Q: The target is an ABM domain-containing protein from Bacillota: MAIRKEKFTMIKVAAQNNIKADKIDEFIAIAKNLVAETRKYDAGCVRYELLQDVKNPQLLTMLEEWDDQEALNNHLLSQHFKDAMATFAGYLEKPGEINLYKTLA

The starting antibody Fv, numbered sequentially along each chain, is: VH: EVQLVQSGAEVKKPGASVKVSCKASGYTFTRYIIHWVRQAPGQGLEWIGGIRPQRGDTIYRRKFQGRVTMTADTSTSTVYMELSSLRSEDTAVYYCARLTGISLAYWGQGTLVTVSS VL: DVQVTQSPSSLSASVGDRVTITCRSSQSPQNPFLPNGVSWYLHKPGKAPQLLIYETSNRASGVPDRFSGSGSGTDFTLTISSLQPEDFATYYCMQEDIADTTFGQGTKVEIK

Predicted structure:
């Protein structure tokens, strides 16, 4: 039905980062502040979690859920997101991998 | 119903500043970015920048950095765009707009700003 | 800055004609948090722009079936399958990026 095409679909994000071994603690500290600011100020944020791979401590993923793309776009413009991204640039071994998902089941 | 209602037409001299308002209603004001777009006579649409009303974070097209300031007042659900050091080339209809999805779907009625000697 | 170029800049057509407008961006969006693609707008004098197509091929609410969009990468197309008198307007494509949202220069469609 045409009405269903007008509804915004929840967006899931997996932002995976490979962090330099000597920067892991610094990355986690900055990322925790990003989580706190995002949960506090970014309307439409359903989930925002920092994850560390159980076998590879250098692999850290932000797992996110947003009401729709508009909520995610609002987050991307925030100063707390921009500040975190600027700081993280020096901590990465390689460019981060970001994947967006729709929920199918 | 989502509405964006802009302030009235302005006539300014070169070198002056103009401040256009855009009052939002019908939705949660702090949840969405408000964008500003203009159209000069005989020209196409030109994106100026956007503002996140929650805490007032902004992004400006490089061409306008240094001359444009966008602000938001959450108590009145109003965003403002101020353009300084006006030139004749700044004569245009200025629109505020809000996203739905990844695109600008809700537009204000437009504000004509005329810059003349 | 991303450059977005439409072709043609203007055209004249008769009611019932099939009209095709193309949009080429100088590069794909650089923000991995955003879906790729373009949006298409209709703009008539004295009115605010109207969204027709978003994310390359999705019609906005209330937009007639005669409007369709396609494309990928940097090349995109708006098609009007059977031009109507109310379709005389200027059409814009737009590539959205948080840091660099860009409109094409516009395509004016005139009805003969």

A: Every structure and binding outcome here is a computed prediction, not a measurement.

Q: Would you expect heavy-chain R52→L and L99→K to loosen this binder's hold?

A: No, the predicted hold tightens, and this mutant becomes the parent. Heavy-chain position 52 gives up a salt bridge to target D42 and hydrogen bonds to the target backbone, keeping only packing against target N74. Leucine may be easier to bury than arginine, but neither substitution is isolated. Heavy-chain position 99 grazes the target either way.

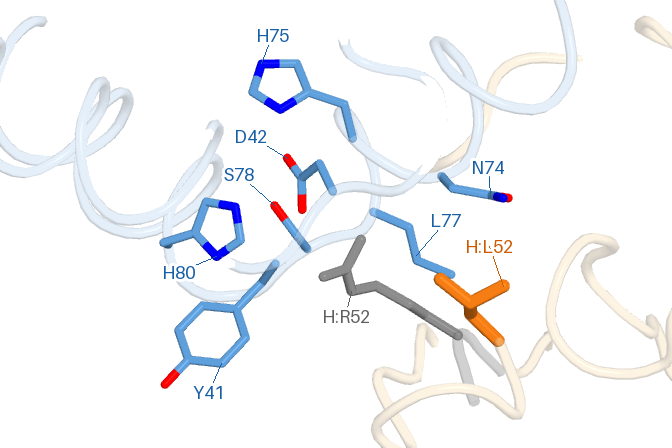
Heavy-chain R52→L near target D42 and N74, with the old side chain gray, the new orange and target residues blue. Dashes in these pictures mark polar contacts in a single prediction; the text follows the consensus of the predictions, so the two can differ.

Q: Would heavy-chain L52→Y with light-chain L34→M and Y54→S outcompete the parent?

A: No, it is predicted to lose badly. The bulkier heavy-chain Y52 still meets only target N74. Light-chain position 34 trades hydrophobic target L76 for polar N73, perhaps a poorer partner, while light-chain S54 has no stable contact.

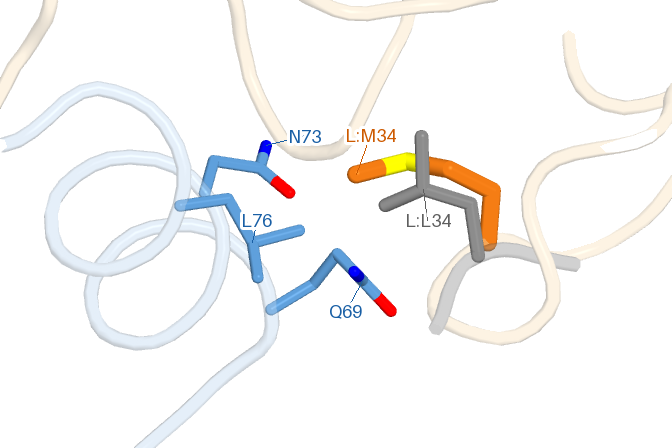
Light-chain L34→M near target N73 and L76.

Q: Is binding gained or reduced with heavy-chain R55→V and light-chain P32→K?

A: Greatly reduced, by prediction. In the parent, the arginine rests against target Y41 and the proline against target I98. The mutant cannot be placed reliably, so its contacts are unknown.

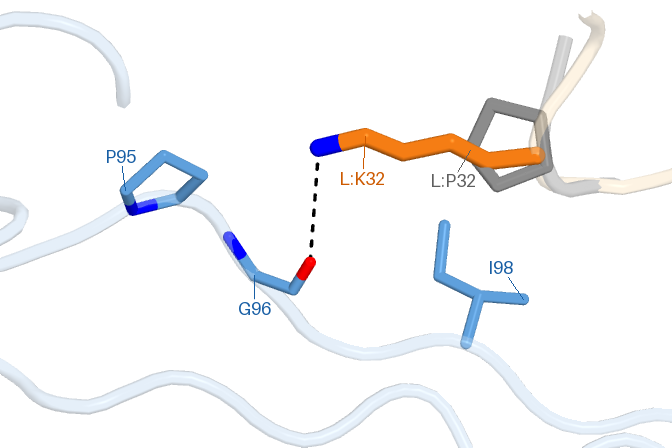
Light-chain P32→K near target I98.

Q: Should heavy-chain K99→Y with light-chain P32→W and L34→R loosen the hold?

A: Yes, the modelled hold loosens. The tryptophan keeps target I98 and adds M85, but the arginine loses target L76, plausibly because a charge suits that hydrophobic spot poorly. Heavy-chain Y99 remains marginal.

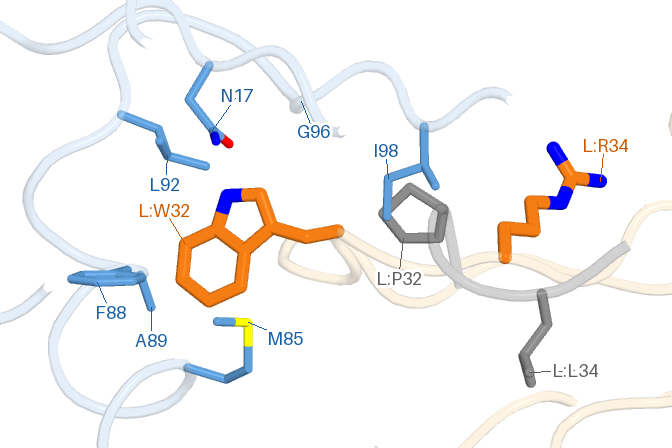
Light-chain P32→W and L34→R near target M85 and I98, with the parent overlaid on the mutant's pose.

Q: Would heavy-chain R31→L and Y32→V beat the parent?

A: No, this mutant is expected to fall far behind. Leucine reaches target A43 but forfeits the salt bridge to target D68, and valine hardly reaches target E70, where tyrosine packs. This acidic patch may disfavor purely aliphatic partners.

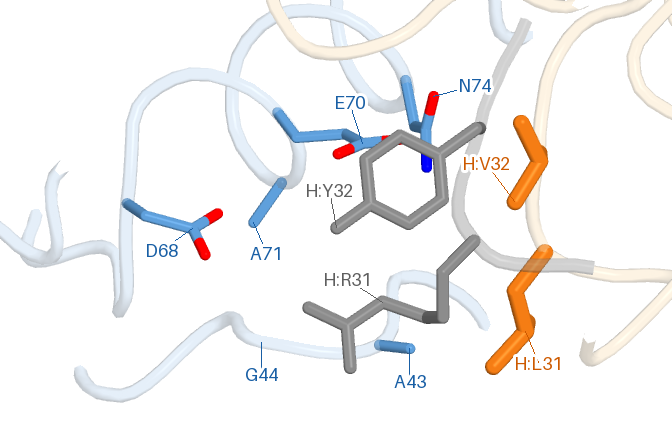
Heavy-chain R31→L and Y32→V near target A43, D68 and E70.

Q: Is binding gained or reduced with heavy-chain D57→G and T100→S plus light-chain P35→L?

A: Predicted binding drops sharply. The aspartate lies against target L77 and S78 and hydrogen-bonds to the backbone of target Q79; glycine only brushes L77. That loss seems the likeliest cause, since the other two positions make scant contact before or after.

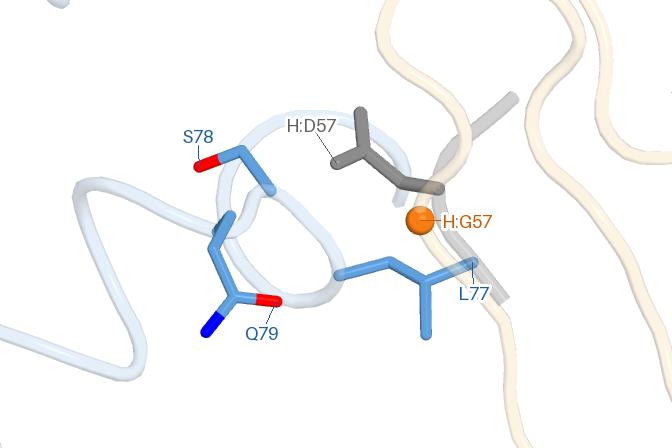
Heavy-chain D57→G near target L77, S78 and Q79.

Q: Would you expect heavy-chain K99→R and T100→I with light-chain F33→Y to weaken the grip?

A: Yes, the computed grip weakens. The arginine stays peripheral and the isoleucine picks up target E6. The tyrosine keeps a hydrophobic cluster of target V13, L76, F81 and I98 but loses A15. Light-chain I98 also leaves target L76 and L77, which may contribute.

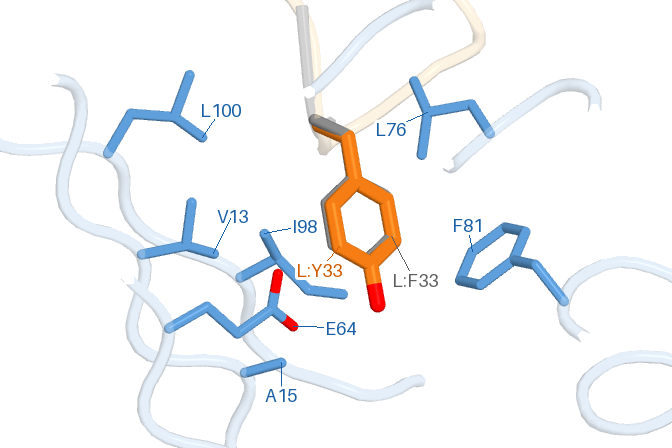
Light-chain F33→Y among target V13, A15, L76 and F81.

Q: Would heavy-chain D57→G with light-chain L34→G and G37→L outcompete the parent?

A: No, it is predicted to lose by a wide margin. The glycines remove side chains that meet target L76 through Q79 in the parent, where light-chain G37 has no stable contact. The mutant's pose is too uncertain to say more.

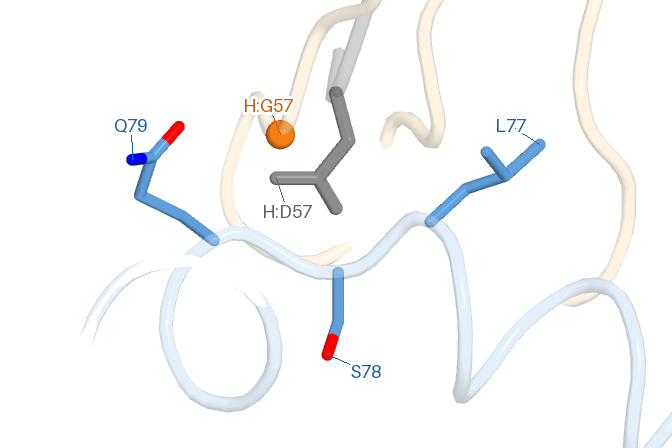
Heavy-chain D57→G beside target L77, S78 and Q79.

Q: Does binding rise or fall with heavy-chain D57→L and G101→R plus light-chain F33→Y?

A: It falls in the prediction. Leucine keeps target L77, but its side chain cannot hydrogen-bond to target Q79. Arginine adds target Q69, and tyrosine swaps target A15 for L72. Heavy-chain R31 loses its salt bridge and heavy-chain I33 its packing, so the cost may be shared.

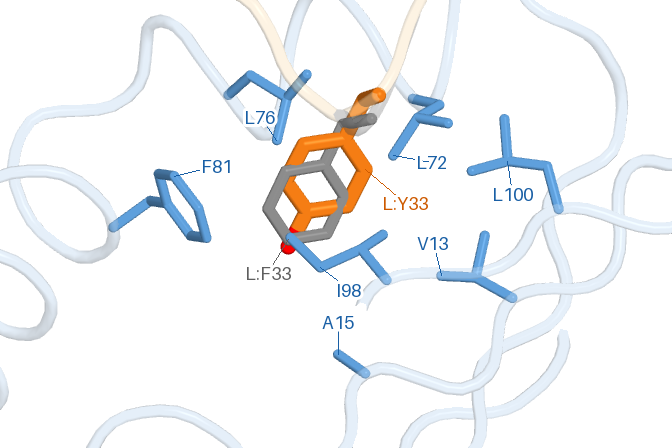
Light-chain F33→Y near target A15, L72 and F81.

Q: Would heavy-chain I33→F and T58→S loosen the hold?

A: Yes, the predicted hold is much looser. Phenylalanine retains target L77 but loses N73, suggesting that a ring fits poorly here. The backbone hydrogen bond from heavy-chain position 58 to target K82 also disappears.

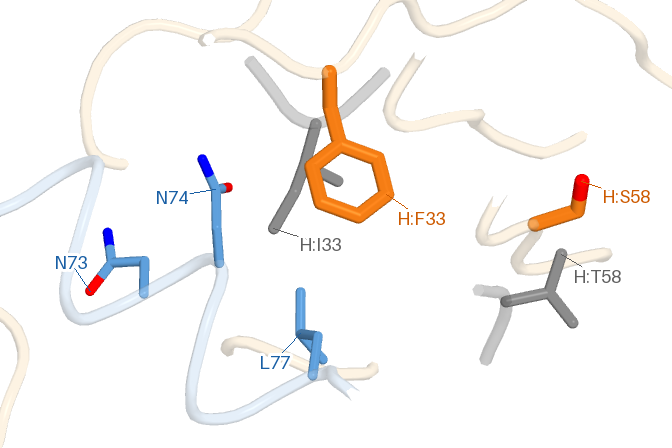
Heavy-chain I33→F and T58→S near target N73, N74 and L77.

Q: Could heavy-chain I33→Y, D57→T and G101→S outcompete the parent?

A: No, this mutant is expected to trail far behind. Again, a ring replacing the isoleucine loses target N73. Threonine drops the hydrogen bond to target Q79, and serine keeps glycine's backbone bond to target E70 but not the one to N73.

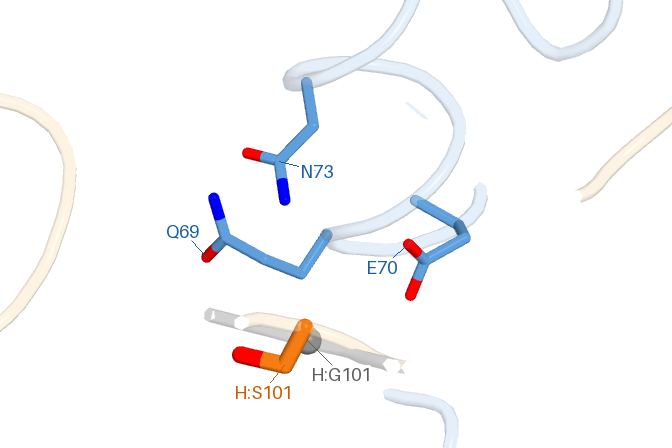
Heavy-chain G101→S near target Q69, E70 and N73.

Q: Is binding gained or reduced with heavy-chain R31→N and Q54→N plus light-chain F33→Y?

A: Reduced, as modelled. Neutral heavy-chain N31 cannot form the salt bridge to target D68, and the shorter heavy-chain N54 loses the hydrogen bond to target Y41's backbone. The tyrosine gains target L72 and Q69, apparently without compensating.

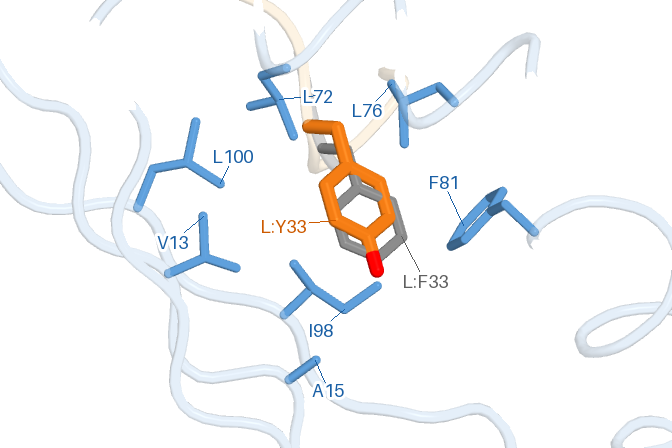
Light-chain F33→Y among target V13, L72, L76 and F81.

Q: Would you expect heavy-chain I33→V and R55→S to loosen the hold?

A: Yes, the computed hold loosens greatly. Valine only skims the target where isoleucine packs against target N73 and L77, and serine loses target Y41. Both replacements may simply be too short.

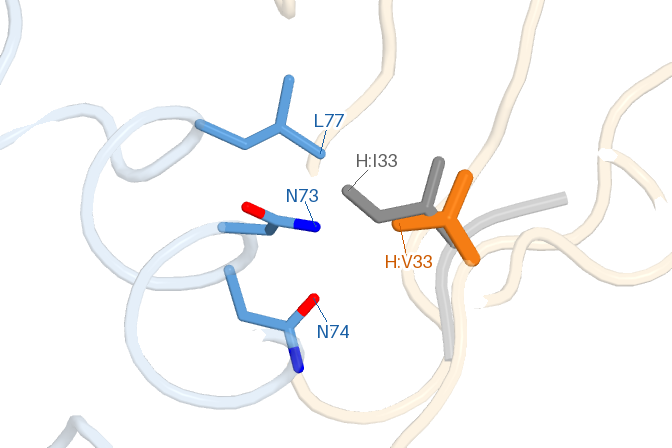
Heavy-chain I33→V near target N73, N74 and L77.

Q: Would heavy-chain L52→I with light-chain R59→Q beat the parent?

A: No, it is predicted to lose heavily. Isoleucine keeps target N74 and adds target L77, which heavy-chain D57 loses. Light-chain position 59 has no stable contact either way. These small shifts do not explain so large a drop.

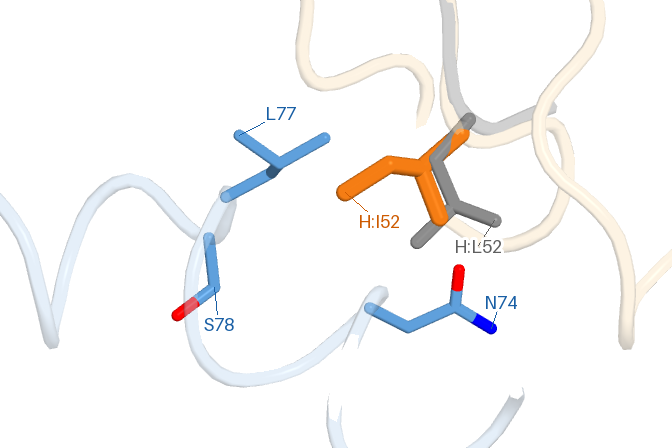
Heavy-chain L52→I near target N74, L77 and S78.

Q: Is binding gained or reduced with heavy-chain K99→L plus light-chain F33→Y and P35→L?

A: Gained, by prediction, and this mutant becomes the parent. The restored heavy-chain L99 grazes target E70 and N73, as lysine does. Light-chain Y33 keeps the hydrophobic cluster except for target A15, and light-chain position 35 shifts its faint contact from target Q69 to L100. The contacts leave the gain unexplained, and the same tyrosine appears in three losing mutants.

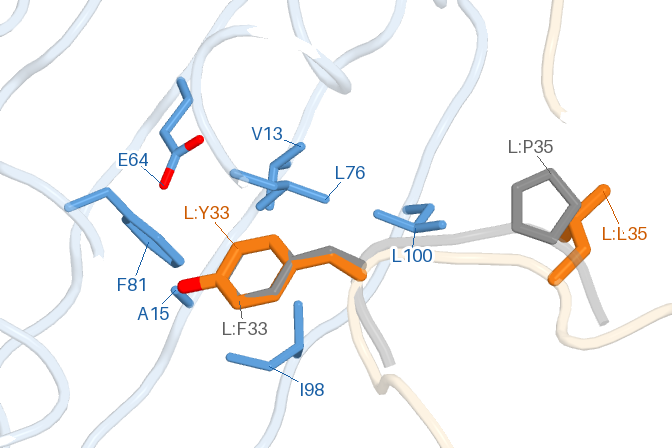
Light-chain F33→Y and P35→L near target V13, F81 and L100.

Q: Should heavy-chain I59→P and L99→G with light-chain Y33→D weaken the grip?

A: Yes, the predicted grip is far weaker. In the parent, the isoleucine meets target L77 and the tyrosine occupies the hydrophobic cluster. A carboxylate there is probably costly, and proline and glycine may disturb the backbone, but no reliable pose emerges.

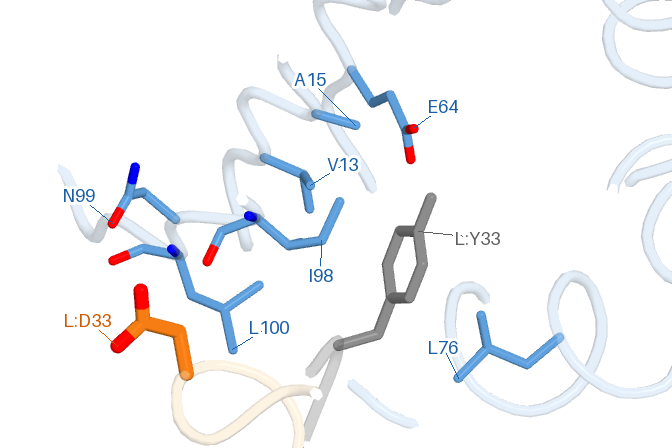
Light-chain Y33→D overlaid on the parent's pose, near target V13, L76 and I98.

Q: Would heavy-chain L99→G with light-chain S61→T outcompete the parent?

A: No, it is expected to fare far worse. Both positions lose only faint contacts, though light-chain I98 also leaves target L77. Glycine might make the third heavy-chain binding loop too flexible, but the contacts cannot establish that.

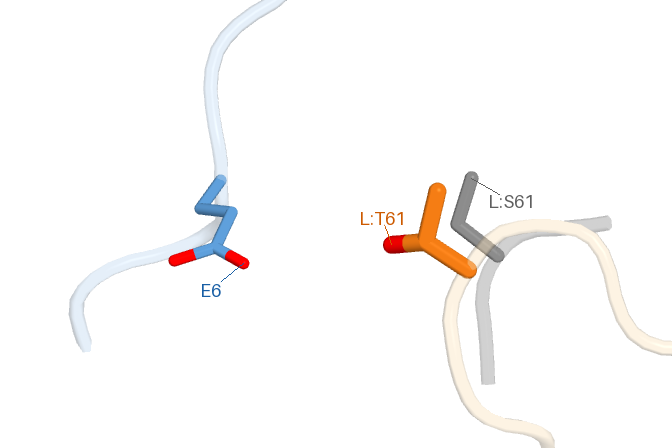
Light-chain S61→T near target E6, with the parent overlaid on the mutant's pose.

Q: Which design ranks best overall?

A: The one carrying heavy-chain R52→L with light-chain F33→Y and P35→L, predicted to bind far better than the start through a confidently modelled interface: VH: EVQLVQSGAEVKKPGASVKVSCKASGYTFTRYIIHWVRQAPGQGLEWIGGILPQRGDTIYRRKFQGRVTMTADTSTSTVYMELSSLRSEDTAVYYCARLTGISLAYWGQGTLVTVSS VL: DVQVTQSPSSLSASVGDRVTITCRSSQSPQNPYLLNGVSWYLHKPGKAPQLLIYETSNRASGVPDRFSGSGSGTDFTLTISSLQPEDFATYYCMQEDIADTTFGQGTKVEIK

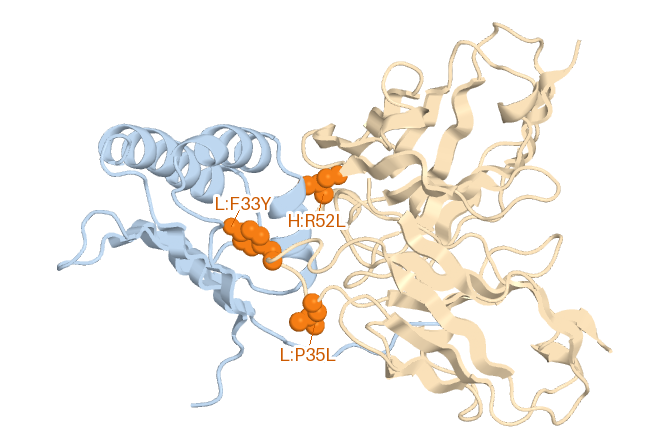
The final complex, target pale blue and binder pale orange, with side chains that differ from the start as orange spheres.

Q: What does this target want from a binder?

A: The predictions favor hydrophobic packing edged by polar contacts. On the light-chain side, that means an aromatic at 33 against target V13, L76, F81 and I98, flanked by proline at 32 and leucine at 34. Heavy-chain I33, L52 and I59 and light-chain I98 supply aliphatic cover for the target helix bearing N73, N74 and L77.

Around these, they favor heavy-chain D57 bonding to target Q79, heavy-chain Q54 and R55 reaching target Y41, heavy-chain R31 and Y32 beside the acidic patch, and backbone hydrogen bonds from heavy-chain T58 and G101.

Because the substitutions come in groups, each preference is an inference. The predictions disfavor rings or a shorter side chain at heavy-chain 33, replacing heavy-chain D57, glycine at heavy-chain 99, and charges at light-chain 32 through 34.